Client: The target is an XRE family transcriptional regulator from Actinomycetes.

Target sequence: MTDAHARNLDLQRQWYGEPLGDRFRRLLDRLGQSQAQLAGVLGLSAPMLSQLMSGQRAKISNPAVLSRLLQLEAMVGEPGWDALSRTEQERRIEAVRAARQTTLTVDQAKHPGAEPAAAADPVAIIQSLLRDLASASELEDAARLLAAHHPDLAEALRVLGAGRTQDARAYYAKLTARR

Starting minibinder: SDERKARFLASILAFFKFFKSQPKDEAEGAMIKLMRQGKLSKEQQNAVIIAYDLYKKVRADEDNRQ

In silico complex, binder last:
Amino acid sequence: MTDAHARNLDLQRQWYGEPLGDRFRRLLDRLGQSQAQLAGVLGLSAPMLSQLMSGQRAKISNPAVLSRLLQLEAMVGEPGWDALSRTEQERRIEAVRAARQTTLTVDQAKHPGAEPAAAADPVAIIQSLLRDLASASELEDAARLLAAHHPDLAEALRVLGAGRTQDARAYYAKLTARR
Amino acid sequence: SDERKARFLASILAFFKFFKSQPKDEAEGAMIKLMRQGKLSKEQQNAVIIAYDLYKKVRADEDNRQ
């Protein structure tokens, strides 16, 4: 146990610059919140947050959680944070929590019983995501706008997003077979 | 607005290709490093979130087909 926690703290120093426990305790103090409240704002369970703080768990594996951590730290680091009323501080914290909806992913949008397991094909997964974000015609228009400065990305967007599935599969196979 | 949407979609694909280019066991560390360096706009962070989720789904599907 001591070796595992020590290794996890070392990994946290490498990845995050310091142990996450130090980072979270500092943030809790500036926000004036409990661990359970902070976990809810970040999109973690309270046990998961506690495990990260103790070093029992090394990593924040969900980039949405990491993004919200960075957002909260920037917020409390702004000049005047301490001068705000508690009501205003809480309103700003709630805005971060509410914005979690924009980082509740395409994956959650697909869970409410709509999507069968068509996910056996990497290309189908990619096309489904892109077509949830934009129509086929919008994807072609976006590719056209990108073509002058980002020709490789423009081709990827057109073929994977708006192209025929067979053509997208051929393209994806070439992409993954690159040296 | 149309140009912003195009850049956002391009960012998603660029980050996805970046994660696919990583050794399988190093992609998570690469994601953490990218996010922590603090050079990404909020929109770029959102693109990373979407791209990494896509990468994980694609990788899991590829592993299950073995």

Consultant: All structures and outcomes here are computed predictions, not measurements.

Client: The first trial makes binder swaps D2->E and F16->R in helix 1 and K57->N in helix 3. D2 grazes target L145, F16 rests on target I126, and K57 forms a salt bridge with target D107. Do the swaps reduce binding?

Consultant: Yes, they reduce predicted binding, so the start remains the incumbent. The variant has no reliable pose. Putting charge against a hydrophobic residue or losing the salt bridge could be responsible.

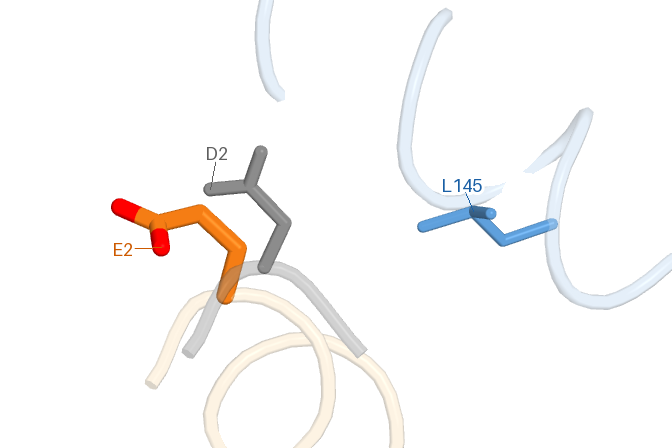
D2->E beside target L145, overlaid on the earlier pose, with the old side chain gray, the new one orange and the target blue. Throughout, dashed lines are the polar contacts of just the one model drawn; the discussion ignores those that don't recur across predictions.

Client: Binder E62, in helix 3, hydrogen-bonds to target Y172. Is E62->M expected to enhance or reduce affinity?

Consultant: It is expected to reduce it, and E62 stays. The binder cannot be placed with confidence, perhaps because methionine cannot replace the carboxylate's bond to the tyrosine hydroxyl.

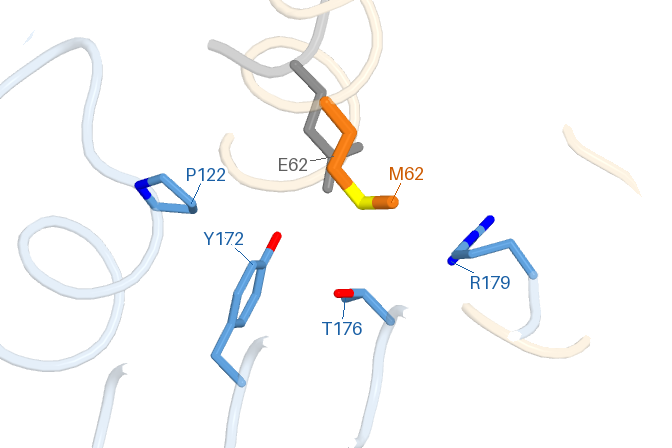
E62->M with target P122, Y172, T176 and R179.

Client: In helix 2, binder R36 lies against target W15 and Y16 and hydrogen-bonds to the W15 backbone. What does R36->M do to complex formation?

Consultant: Complex formation is predicted to be strongly favoured, and this becomes the incumbent. M36 nestles against target Y16, L66 and L70, while binder I50 gains target L133. A flexible, uncharged side chain probably suits this hydrophobic patch well enough to outweigh the lost hydrogen bond.

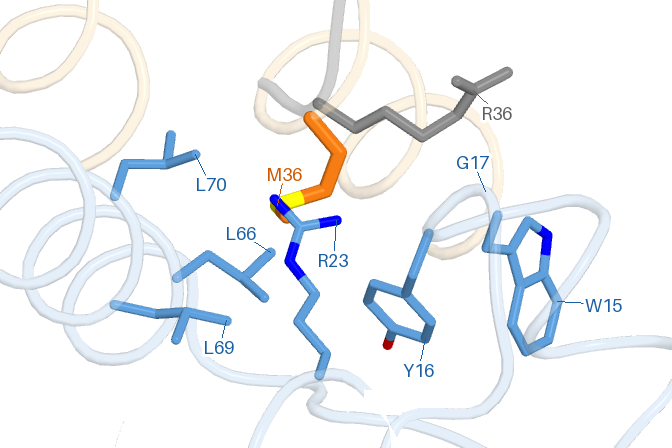
R36->M among target W15, Y16, L66 and L70.

Client: Next come F16->G, K57->R and D61->N. F16 touches target I126. In helix 3, K57 now touches target I125, and D61 meets target A120, D121 and I125, hydrogen-bonding to the D121 backbone. Does this variant lose affinity?

Consultant: No, predicted affinity is preserved, though the incumbent stays. G16 has no stable contact, R57 and N61 touch target I125, and binder E3 loses target L145. The ring at 16 and the backbone bond seem dispensable in this combination.

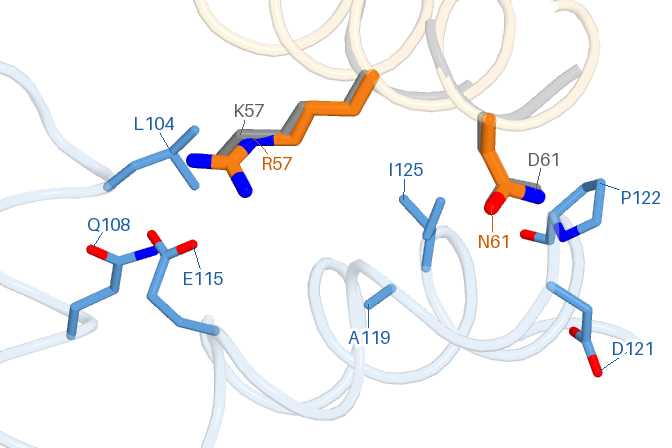
D61->N and K57->R near target D121, P122 and I125.

Client: Binder V58, in helix 3, sits against target P122, I125 and I126. Is V58->W an improvement over the incumbent?

Consultant: No, it's predicted to be on par, and V58 stays. The tryptophan finds no steady partner, the pose shifts, and binder A6, I50 and D61 lose target L145, L133 and I125, respectively. The contacts don't explain why the outcome holds.

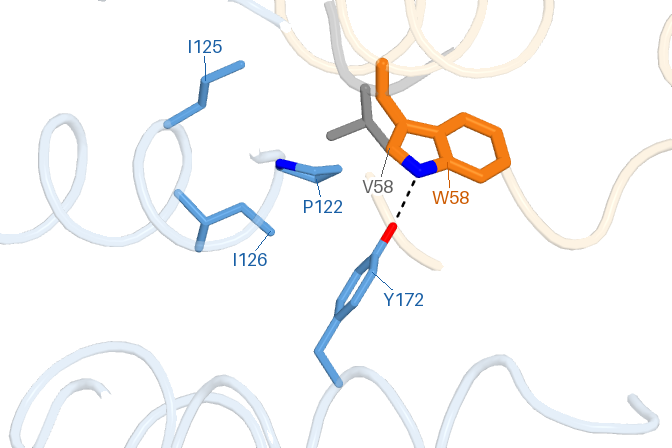
V58->W with target P122, I125, I126 and Y172.

Client: Take A10->T in helix 1 with Q45->H and E62->D in helix 3. A10 touches target L146, while Q45 and E62 hydrogen-bond to target S67 and Y172, respectively. Do these swaps reduce binding?

Consultant: Yes, modelled binding falls sharply, so they are dropped. In a different pose, H45 still bonds to target S67, but T10 and D62 lack stable contacts. Threonine may fit the leucine surface poorly, or aspartate may be too short to reach the tyrosine.

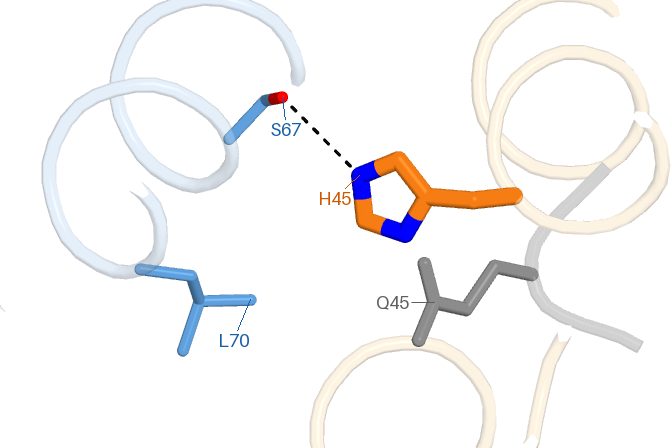
Q45->H near target S67 and L70, with the old binder overlaid on the new pose.

Client: Now F16->Y, M35->D and K57->S. F16 touches target I126, K57 touches target I125, and M35, in helix 2, covers target P63, L66 and S67. Is the set expected to enhance or reduce affinity?

Consultant: It is expected to reduce it greatly, and the incumbent stands. No dependable pose emerges. Burying aspartate's charge against proline and leucine is a plausible cause, although this trial doesn't isolate it.

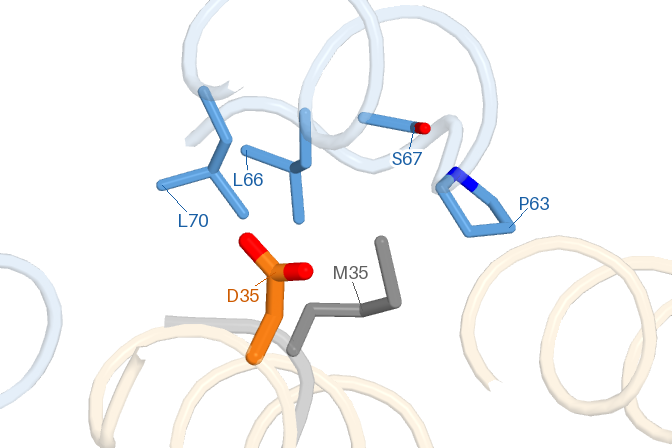
M35->D overlaid on the earlier pose, with target P63, L66, S67 and L70.

Client: Binder A14 in helix 1 contacts target L153, M36 contacts target Y16, L66 and L70, and Y52 in helix 3 contacts target P63. Predict the effect of A14->T, M36->R and Y52->N on complex formation.

Consultant: It is predicted to be strongly disfavoured, so none is kept. The pose is too uncertain to assign contacts. Restoring arginine presumably undoes the earlier gain at 36, and the other swaps also put more polar groups against nonpolar partners.

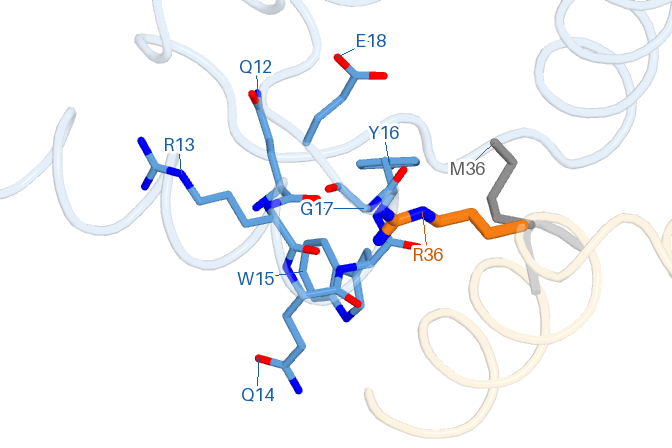
M36->R overlaid on the earlier pose, near target Q14, W15 and Y16.

Client: Binder R65, at the end of helix 3, only brushes target A120, D121 and P122. Does the R65->N variant lose affinity?

Consultant: No, it gains predicted affinity and becomes the incumbent. N65 merely skims target A120, but binder L13 picks up target L130 and binder F16 picks up target Y172. The benefit may come indirectly, through how helix 1 settles.

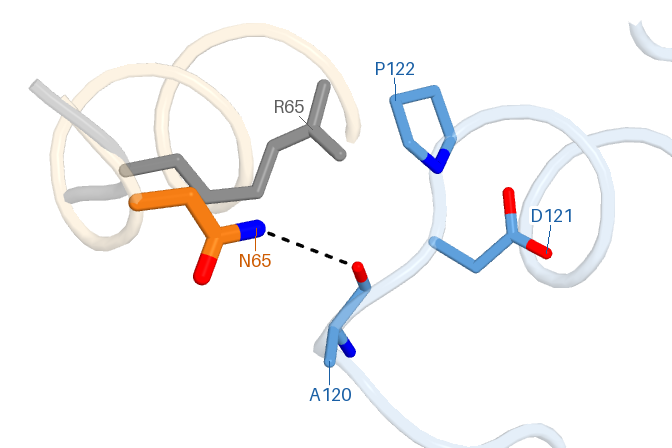
R65->N beside target A120, D121 and P122.

Client: Consider L9->F in helix 1 with K33->I and M36->Y in helix 2. L9 meets target L133, L139 and L157, K33 meets target W15, and M36 meets target Y16, L66 and L70. Is this an improvement?

Consultant: No, it's predicted to be a large step backward, and is set aside. All three keep their partners, with F9 adding target A134 and Y36 adding target R23 and L69. However, binder L13 and F16 lose their newly gained contacts. The larger rings may keep the binder from seating fully.

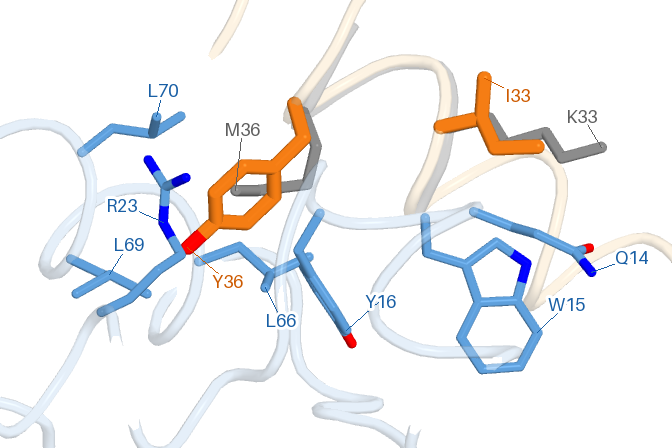
M36->Y and K33->I with target W15, Y16, R23, L66, L69 and L70.

Client: Next are D2->V, A10->I and N65->L. D2 grazes target L145, A10 now rests on target L146 and L153, and N65 skims target A120. Do they reduce binding?

Consultant: Yes, computed binding drops, and the incumbent stays. V2 brushes target D141 and L145, I10 keeps only target L146, and L65 has no steady partner. Binder A6, L13 and A14 lose target L146, A156 and L153, respectively, suggesting that bulk at 10 may lift helix 1, though the other swaps could contribute.

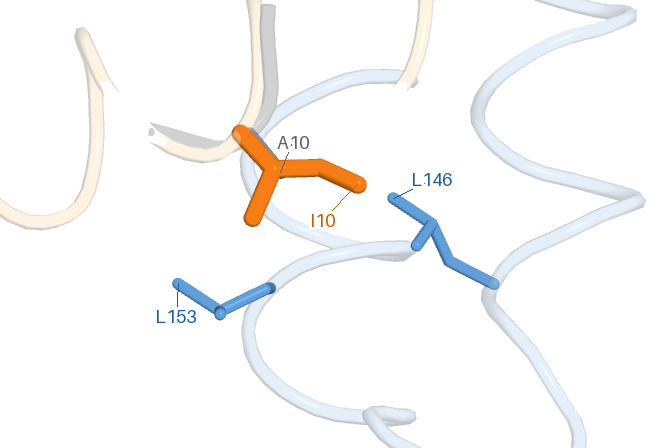
A10->I with target L146 and L153.

Client: Binder D2 has just that light touch on target L145. Is D2->S alone expected to enhance or reduce affinity?

Consultant: It is expected to reduce it, so D2 stays. Serine makes the same glancing contact, yet binder A6, F16 and K17 lose target L146, Y172 and L175, respectively. Aspartate's charge may stabilize the start of helix 1, but the local contact explains little.

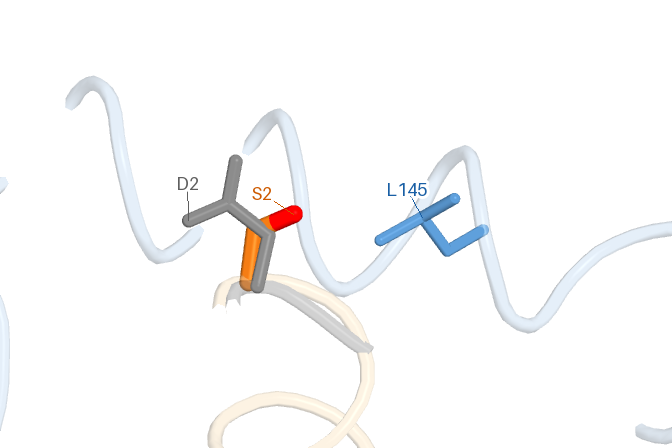
D2->S beside target L145.

Client: Binder M36 sits against target Y16, L66 and L70. How does M36->F alone affect complex formation?

Consultant: It is predicted to be strongly disfavoured, and methionine is retained. Like tyrosine, phenylalanine keeps those partners and adds target R23 and L69. Since it has no hydroxyl, the likely problem is the rigid ring, which touches more residues but may fit them less well.

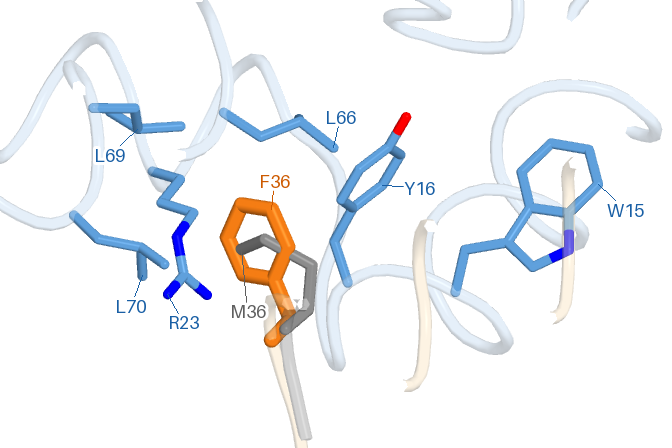
M36->F among target Y16, R23, L66, L69 and L70.

Client: Now one swap per helix: K17->L, E28->D and D61->A. K17 touches target L175 and lies near target R178. E28 forms a salt bridge with target K59 and a hydrogen bond with target S61. D61 touches target A120 and I125 and bonds to the target's D121 backbone. Is affinity lost?

Consultant: No, predicted affinity rises, and all three enter the incumbent. L17 brushes target L153 and L175, D28 keeps the salt bridge but loses target S61, and A61 rests on target A120 and P122. Binder L13 loses target L130. Removing like charges near target R178 and D121 may help, but no single swap can be credited.

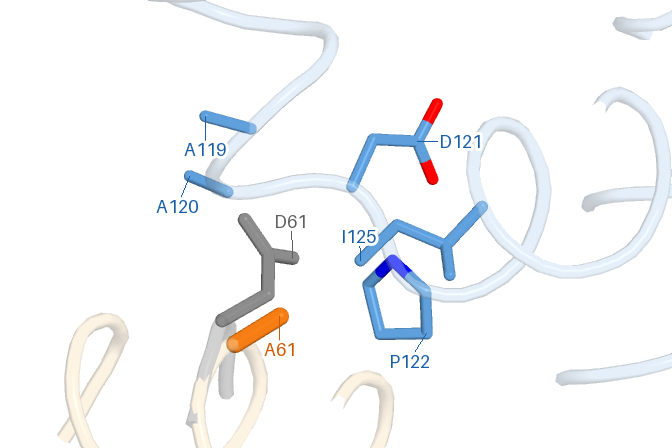
D61->A with target A120, D121, P122 and I125.

Client: Take I12->L and F16->V in helix 1 with L54->I in helix 3. I12 grazes target L133, F16 touches target I126, and L54 spans target I125, I126 and L129. Does this improve on the incumbent?

Consultant: No, it's a predicted step backward, and is not kept. L12 brushes target L130 and L133, V16 has no stable contact, and I54 keeps only target L129. Binder L13 gains target L160 and binder V58 gains target P122, but binder I50 loses target L129. Since glycine at 16 is tolerated in another combination, the changed branching at 54 is a reasonable suspect, though unproven.

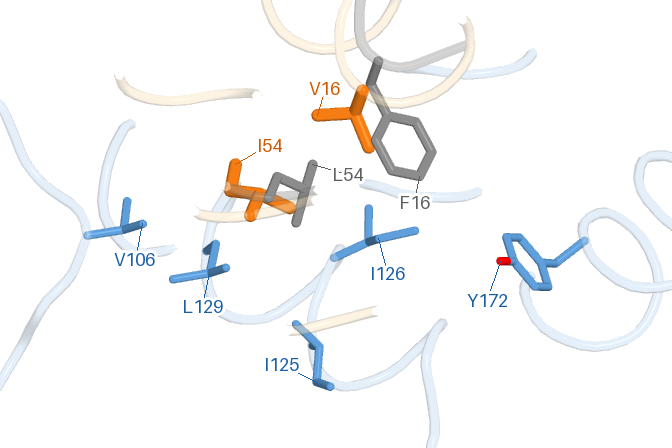
L54->I and F16->V with target I125, I126, L129 and Y172.

Client: Which design is best overall?

Consultant: The one carrying K17->L, E28->D, R36->M, D61->A and R65->N. It is predicted to bind far better than the start, with a confidently modelled interface.

Final sequence: SDERKARFLASILAFFLFFKSQPKDEADGAMIKLMMQGKLSKEQQNAVIIAYDLYKKVRAAEDNNQ

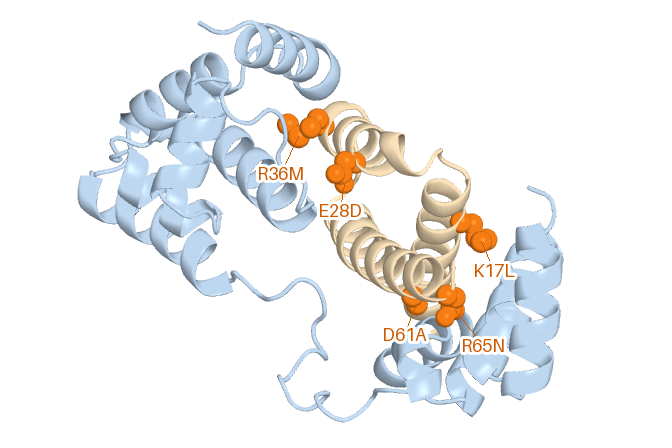
The final complex, with the target pale blue, the binder pale orange and side chains that differ from the start as orange spheres.

Client: What does this target want from a binder?

Consultant: The predictions favor hydrophobic side chains of well-matched size. The clearest case is flexible methionine at binder position 36, against target Y16, L66 and L70, with binder M31, I32 and M35 covering the adjoining surface. On helix 1, L9, L13 and small alanines at 6, 10 and 14 meet the target's leucine-rich face. On helix 3, I50, L54 and V58 cover target I125, I126 and L129. Most of these positions are supported by contacts or combined swaps only.

Among polar residues, the predictions favor glutamate at 62 reaching target Y172, aspartate at 2, and asparagine over arginine at 65. The model also pairs binder K5, D28 and Q45 with target E138, K59 and S67, respectively. The predictions argue against arginine or aromatic rings at 36 and, more tentatively, against charge at 35, larger residues at 10 and isoleucine at 54.